Our target was a DUF3617 family protein from Hyphomicrobiales, possibly just one domain of it. The site was a patch of strands, largely nonpolar, bordered by acidic residues.

The target sequence: MVSAILATAEALPASAGQGRLPEALTGLWATEAASCAKPDNDDRVEITRDRIEFFAASCRIDALRQTKAGDYRMDETCEAEGEADAIAGRLIVKGRDRIEIRQGETRHALLRCPKPAAAARSNLQ

The starting binder, a nanobody: DVQLVESGGGLVQPGGSLRLSCAASESIPFYYSMAWYRQGPGEQRELVAVIRFAGVTKYADSVKGRFTISRDNAKNMVYLLMSNLRPEDTAVYYCNRRGRDPWGQGTQVTVSS

A model of the two together, with the target as the first chain:
């Protein structure tokens, strides 16, 4: 069923050693929809192609391996409390707007937040 | 304030095992390290085990291979599984957020033949 879909294929060049998540996974995520609109809420997670940003921790993805459609293994360097640690992480796509991130025994079940309406902002006026 | 209450101590024979528990009064965010310390009679409090972000664990050399720290964020609990206990492990054990005040009362572990 998973037509796996080519969404991951569009990032072909980053298949070796580089920590580049598919563009489709980037953006703001949260543990529940209500948290998406609360900028001070500490259960929001921002994902870029090479980083996963938590409230008080920042993880760089040093290497990325896809073991099957929607299942990524990550070697991460995470900085928290002024110290850095090497972390083995996993990102599992559960649906178009749902993922799970695992780091050690910690699991983050996340929902995609809506994109802000930046194009509708009045700063063009 | 988060209050931390240690339990599970007791008298045990050398070579025995104990599991210490630390109950937090409210959720402790996953990005904060939690630690076990111990203090023997007339000794300074020493770090025994730390569990950091993403479950990274570190241990004092004296307990490595015998003790295991873990946490259950859903239950607001931190644990220390101690095995192959020795008389020198006798101490009051404290759960703490990396040396921050206030400290709990601790739980006594006595290893005696």
């Amino acid at each position: 069923m998973v037509s796996a879909i080519l969404a991951t294929a569009e990032a072909l060049p980053a298949s070796a050693g580089q920590g580049r998540l598919p563009e489709a996974l980037t953006g703001l995520w949260a543990t529940e929809a209500a948290s998406c609109a609360k900028p001070d809420n500490d259960d929001r997670v921002e994902i870029t192609r090479d980083r996963i940003e938590f409230f008080a921790a920042s993880c760089r993805i040093d290497a990325l391996r896809q073991t099957k459609a929607g299942d990524y293994r990550m070697d991460e360097t995470c900085e928290a409390e002024g110290e850095a640690d090497a972390i083995a992480g996993r990102l599992i796509v559960k649906g178009r707007d749902r993922i799970e991130i695992r780091q050690g025994e910690t699991r983050h079940a996340l929902l995609r937040c809506p994109k802000p309406a930046a194009a509708a902002r009045s700063n063009l006026q | 304030d988060v209050q931390l209450v240690e339990s599970g101590g007791g008298l045990v024979q050398p070579g025995g095992s104990l599991r210490l528990s630390c109950a937090a009064s409210e959720s402790i965010p996953f990005y904060y390290s939690m630690a076990w310390y111990r203090q023997g009679p007339g000794e300074q409090r020493e770090l025994v085990a730390v569990i950091r972000f993403a479950g990274v664990t570190k241990y004092a050399d004296s307990v490595k291979g015998r003790f295991t720290i873990s946490r259950d964020n859903a239950k607001n609990m931190v644990y220390l599984l101690m095995s192959n206990l020795r008389p020198e492990d006798t101490a009051v054990y404290y759960c703490n957020r990396r040396g921050r005040d206030p400290w709990g009362q601790g739980t006594q572990v006595t290893v005696s033949s």

Residues are numbered sequentially along each chain, not by an antibody convention. All the structures and binding outcomes here were computational predictions, not experimental measurements. Each variant was built on the current lead, the best design so far, and replaced it only by outperforming it.

We began with S33Q in CDR1, where the serine hydrogen-bonded to target E81 through both backbone and side chain. Modeling suggested that the binder gained affinity, and this became the current lead. Glutamine kept the backbone bond, reached E81's own backbone and packed against that residue, so its extra length probably helped. Binder R97 also gained a salt bridge to E81, although binder Y31 lost its hydrogen bond to target D42.

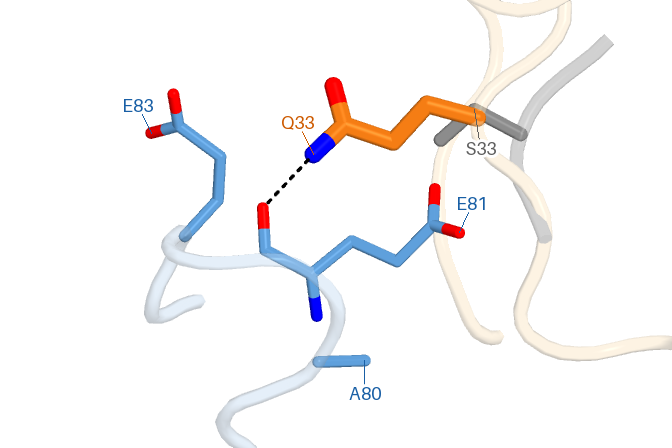
S33Q beside target A80, E81 and E83, with the old side chain gray, the new one orange and target residues blue. Only one of the repeated predictions is pictured each time, with dashes for its possible hydrogen bonds; a bond that most other predictions lack is treated as absent in the text.

Next came V56K+R97K. The CDR2 valine rested against target D85, and the CDR3 arginine paired with target E81. Computationally, this variant bound far less favorably than the current lead. No reliable pose emerged, and we could not assign the loss to either substitution.

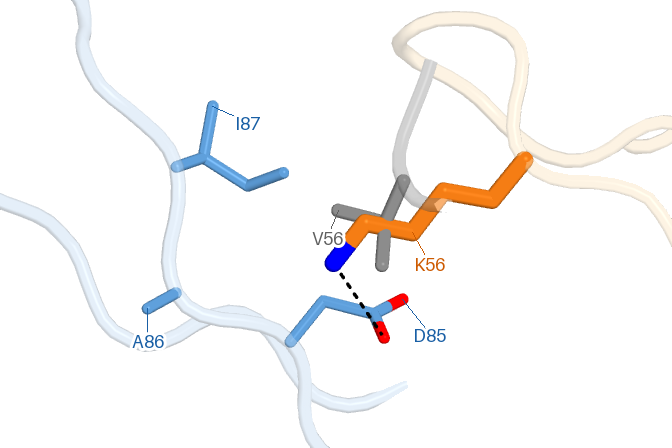
V56K with target D85, A86 and I87.

F53L changed a CDR2 ring that lay across target F54, A57, C59, C78, A80, I87 and Q103. Predicted binding strength was lower. Of those partners, leucine kept only C78 and I87, presumably because it was too small to cover this broad, mostly nonpolar surface.

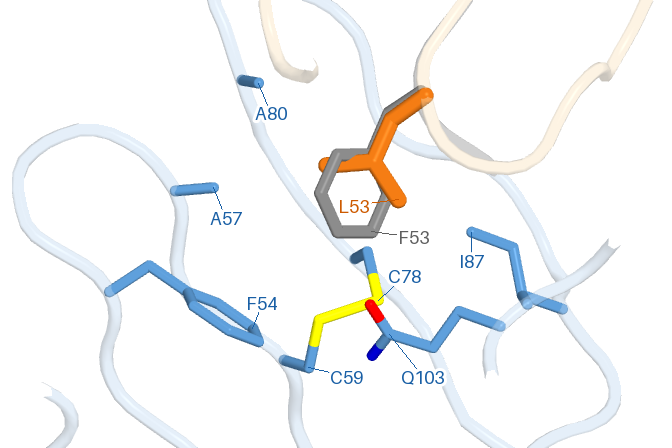
F53L among target F54, A57, C59, C78, A80, I87 and Q103.

Next door, A54S altered an alanine tucked against target I87 and Q103. With this substitution, modeled binding was greatly weakened. Serine left those partners to hydrogen-bond with target D85, while binder F53 lost target F54 and A57. The new bond apparently could not pay for the disturbed packing.

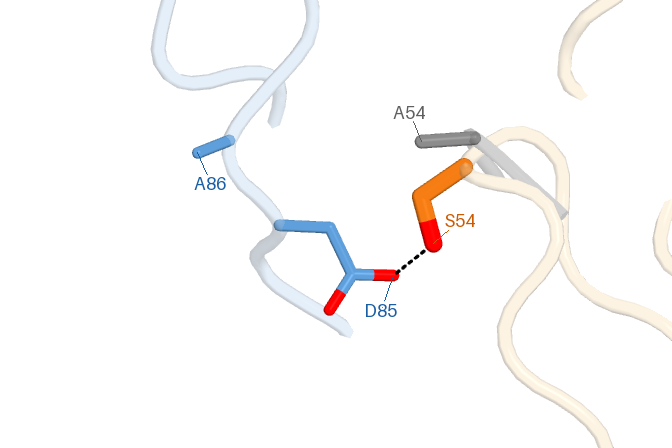
A54S near target D85 and A86, with the old binder laid onto the new pose.

Y31F removed the hydroxyl from a CDR1 tyrosine that packed against target F55 and A56. The variant was predicted to be a much weaker binder, and its placement was uncertain. The hydroxyl may have mattered, but with its bond to target D42 already absent from the current lead, the contacts offered no clear explanation.

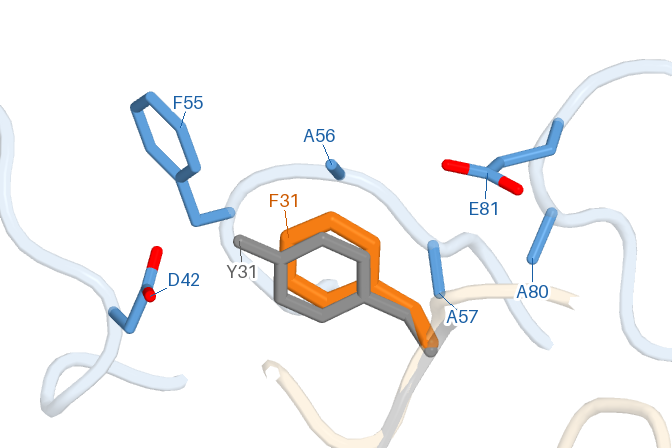
Y31F with target D42, F55, A56, A57, A80 and E81.

Also in CDR1 was F30S+Y32K. Binder F30 sat against target F54, T106 and H108, while binder Y32 only grazed target E81. According to the model, the pair likely diminished binding severely, leaving no dependable pose. Losing the phenylalanine's packing was a plausible cause, but neither substitution was tested alone.

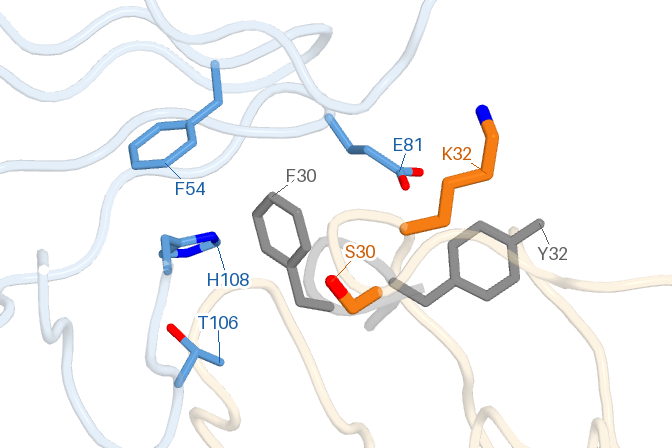
F30S+Y32K with target F54, E81, T106 and H108.

Y32W+A54R enlarged both that tyrosine at the edge of target E81 and the alanine against target I87 and Q103. Modeling suggested that the binder lost a great deal of affinity. It could not be placed with confidence. Arginine may have crowded the alanine's spot, though the tryptophan could also have contributed.

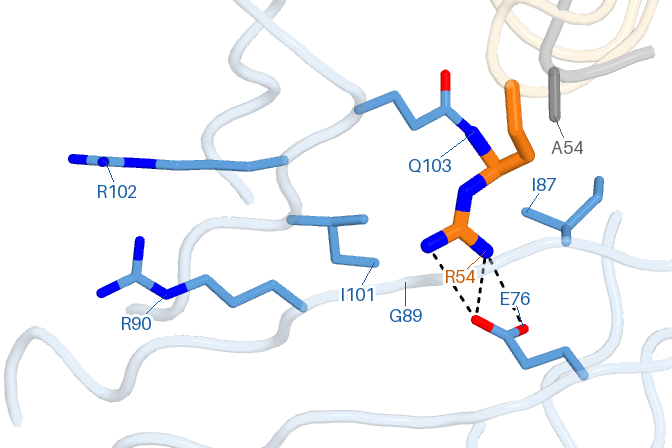
A54R with nearby target residues, including I87, R102 and Q103.

S27R+G55E changed a CDR1 serine and a CDR2 glycine, neither in steady contact with the target. Computationally, the variant bound more favorably, and it became the current lead. The arginine just brushed target D43, while the glutamate packed against target E105 and hydrogen-bonded to its backbone. Reaching an additional loop may have helped, but we could not separate the effects of the two substitutions.

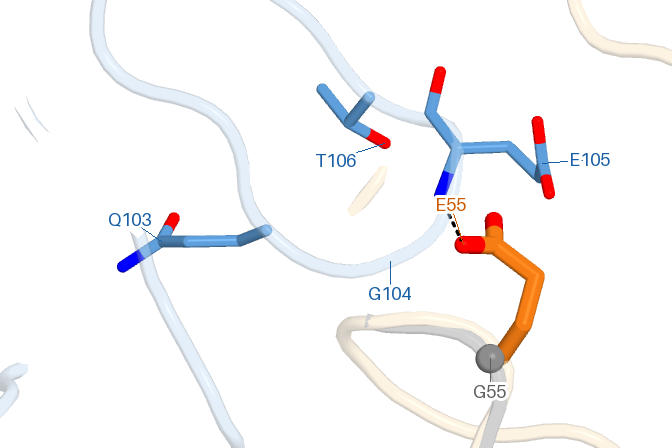
G55E beside target Q103, G104, E105 and T106.

Y31V replaced the tyrosine that now leaned on target D42 and A56. Binding strength seemed lower in the model. Valine settled against target F54, F55, A56 and A57, but binder E55 lost its bond to the target E105 backbone. Both replacements here lacked tyrosine's hydroxyl, though the contacts did not explain why valine was the less damaging.

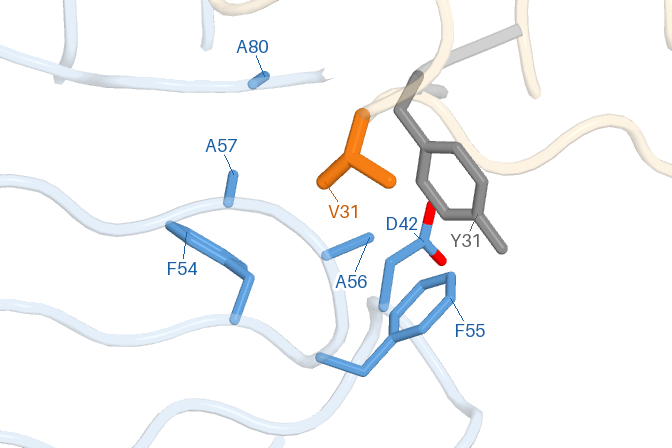
Y31V with target D42, F54, F55, A56, A57 and A80.

A54N put an amide-bearing side chain in place of the methyl group that touched target I87 and Q103. When it was introduced, predicted binding was sharply weakened, and no trustworthy pose was found. Like serine, asparagine was probably too large or too polar for this spot.

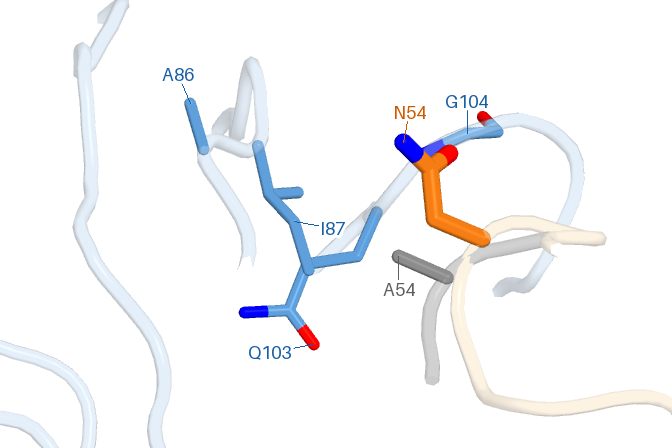
A54N near target A86, I87, Q103 and G104.

V56S changed the valine resting on target D85. This variant was expected to be a far weaker binder. Serine hydrogen-bonded to D85, but binder R52 lost its salt bridge to target E83, and binder A54 lost touch with target Q103. Valine's shape may have been keeping CDR2 properly seated.

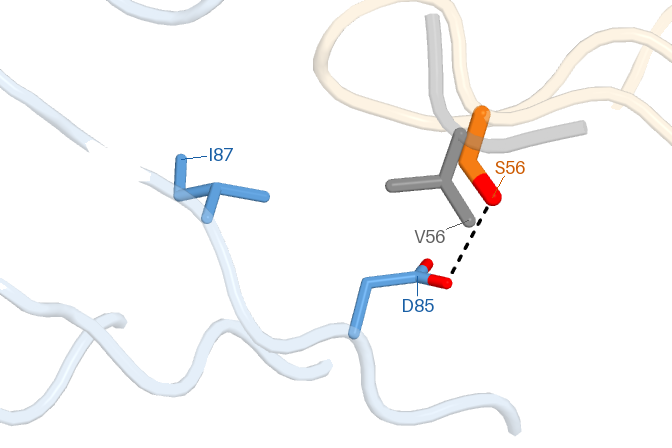
V56S with target D85 and I87.

P29R replaced a CDR1 proline that had no lasting contact with the target. From what the model said, it likely enhanced binding, so it was carried into the current lead. Arginine formed a salt bridge with target D42, and binder Y31 regained its hydrogen bond there. In CDR3, R98 bonded to the backbone of target E81 and R100 paired with its side chain. Positive charge seemed to suit this acidic edge, although removing proline may also have freed the loop.

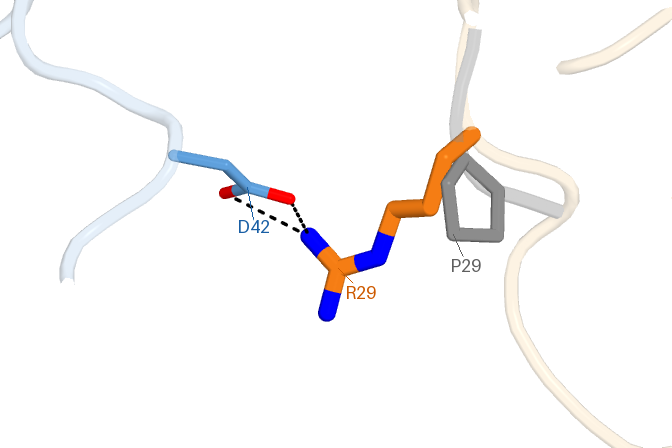
P29R beside target D42.

V56Y swapped the valine against target D85 for an aromatic ring. Modeling suggested a large loss of affinity. Tyrosine still packed on D85, so the contacts did not account for the drop. Together with serine, it suggested a position particular about size and shape.

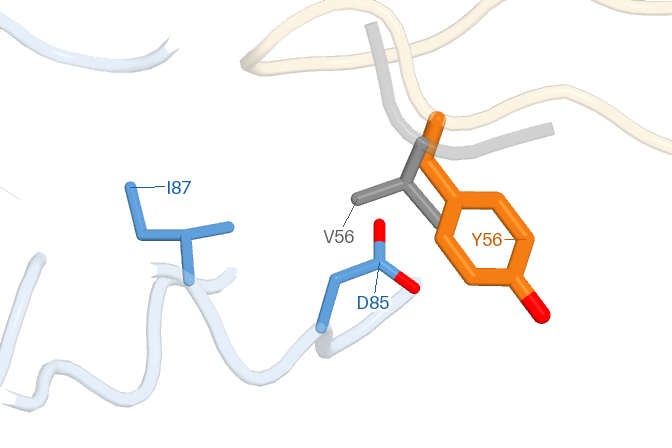
V56Y with target D85 and I87.

R97S shortened the CDR3 arginine that formed a salt bridge with target E81. Computationally, the variant bound much less favorably, with no convincing pose. Serine could supply neither the charge nor the reach. The earlier lysine variant had kept the charge and also suffered, but its second substitution left open whether arginine specifically was needed.

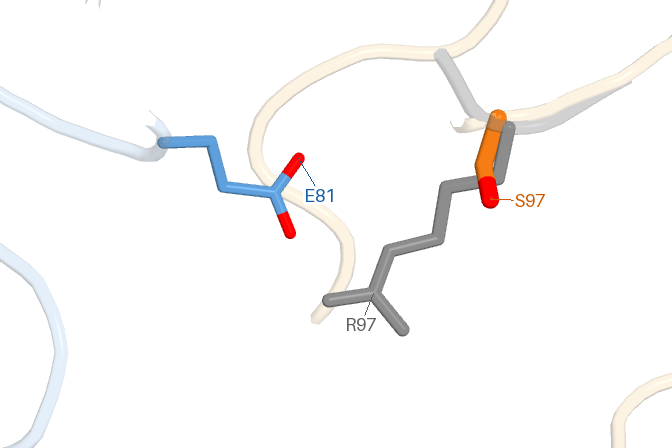
R97S near target E81, with the variant laid onto the earlier design's pose.

R29L exchanged the arginine paired with target D42 for a nonpolar side chain. Predicted binding strength fell below that of the current lead. Leucine made only glancing contact with D42, and binder R98 lost its bond to the target E81 backbone. This suggested that arginine offered more than the mere absence of proline.

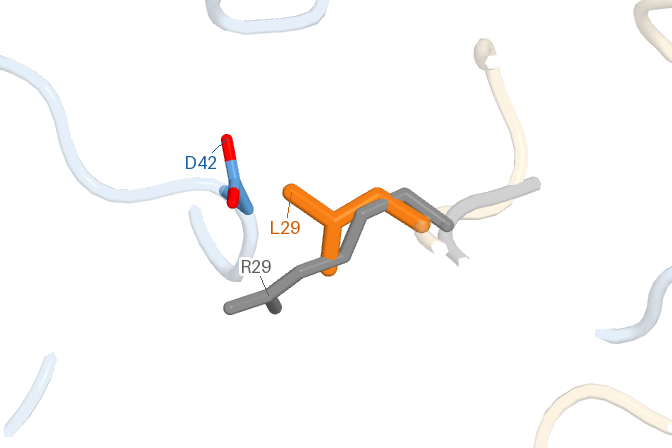
R29L beside target D42.

A54Y placed a ring where alanine met target I87 and Q103. With it introduced, modeled binding was greatly weakened. Tyrosine packed on target C59, C78, I87 and Q103, but binder F53 lost C59, I87 and Q103. The new ring apparently competed with its neighbor for the same surface.

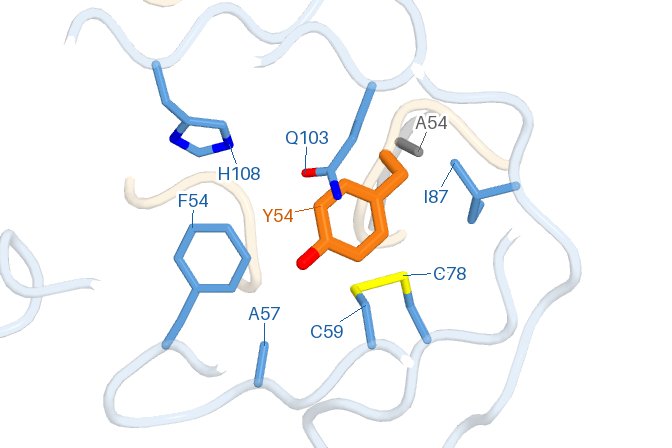
A54Y among target F54, A57, C59, C78, I87, Q103 and H108.

The best design overall carried S27R+P29R+S33Q+G55E. It was predicted to bind far better than the starting nanobody, with a confidently modeled interface.

Its sequence: DVQLVESGGGLVQPGGSLRLSCAASERIRFYYQMAWYRQGPGEQRELVAVIRFAEVTKYADSVKGRFTISRDNAKNMVYLLMSNLRPEDTAVYYCNRRGRDPWGQGTQVTVSS

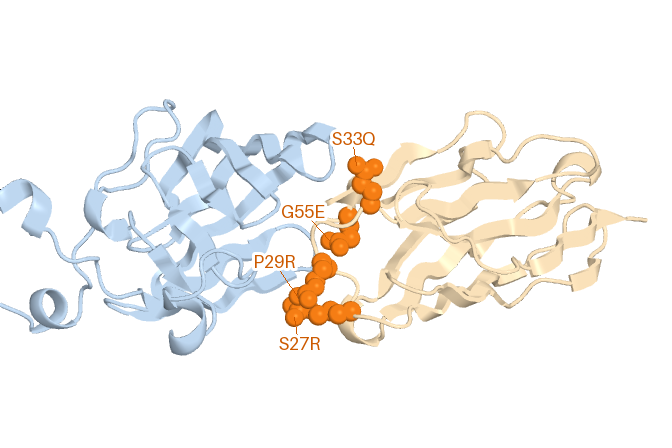
The whole final complex, with the target pale blue, the binder pale orange and the side chains that differ from the start as orange spheres.

So what did this target want? At the center, the predictions favored a broad aromatic side chain at binder position 53, covering the patch around target C59, C78 and I87, with a small alanine at 54 and valine at 56. In CDR1 they favored tyrosine at 31. Binder F30 packed on target F54, T106 and H108, though its role was never isolated.

Around that center, they favored arginine at binder 29 for target D42, and arginine at 97 and glutamine at 33 for target E81. Binder R98 and R100 also engaged E81, and binder R52 paired with target E83 and D85, but these were never varied. Binder R27 and E55 were supported only as a pair.

The predictions argued against shrinking the binder's ring at 53, adding bulk or polarity at 54, replacing Y31 or V56, and removing the charge at 29 or 97. They favored leaving the packed center intact and adding long, polar or charged side chains that reached the acidic rim.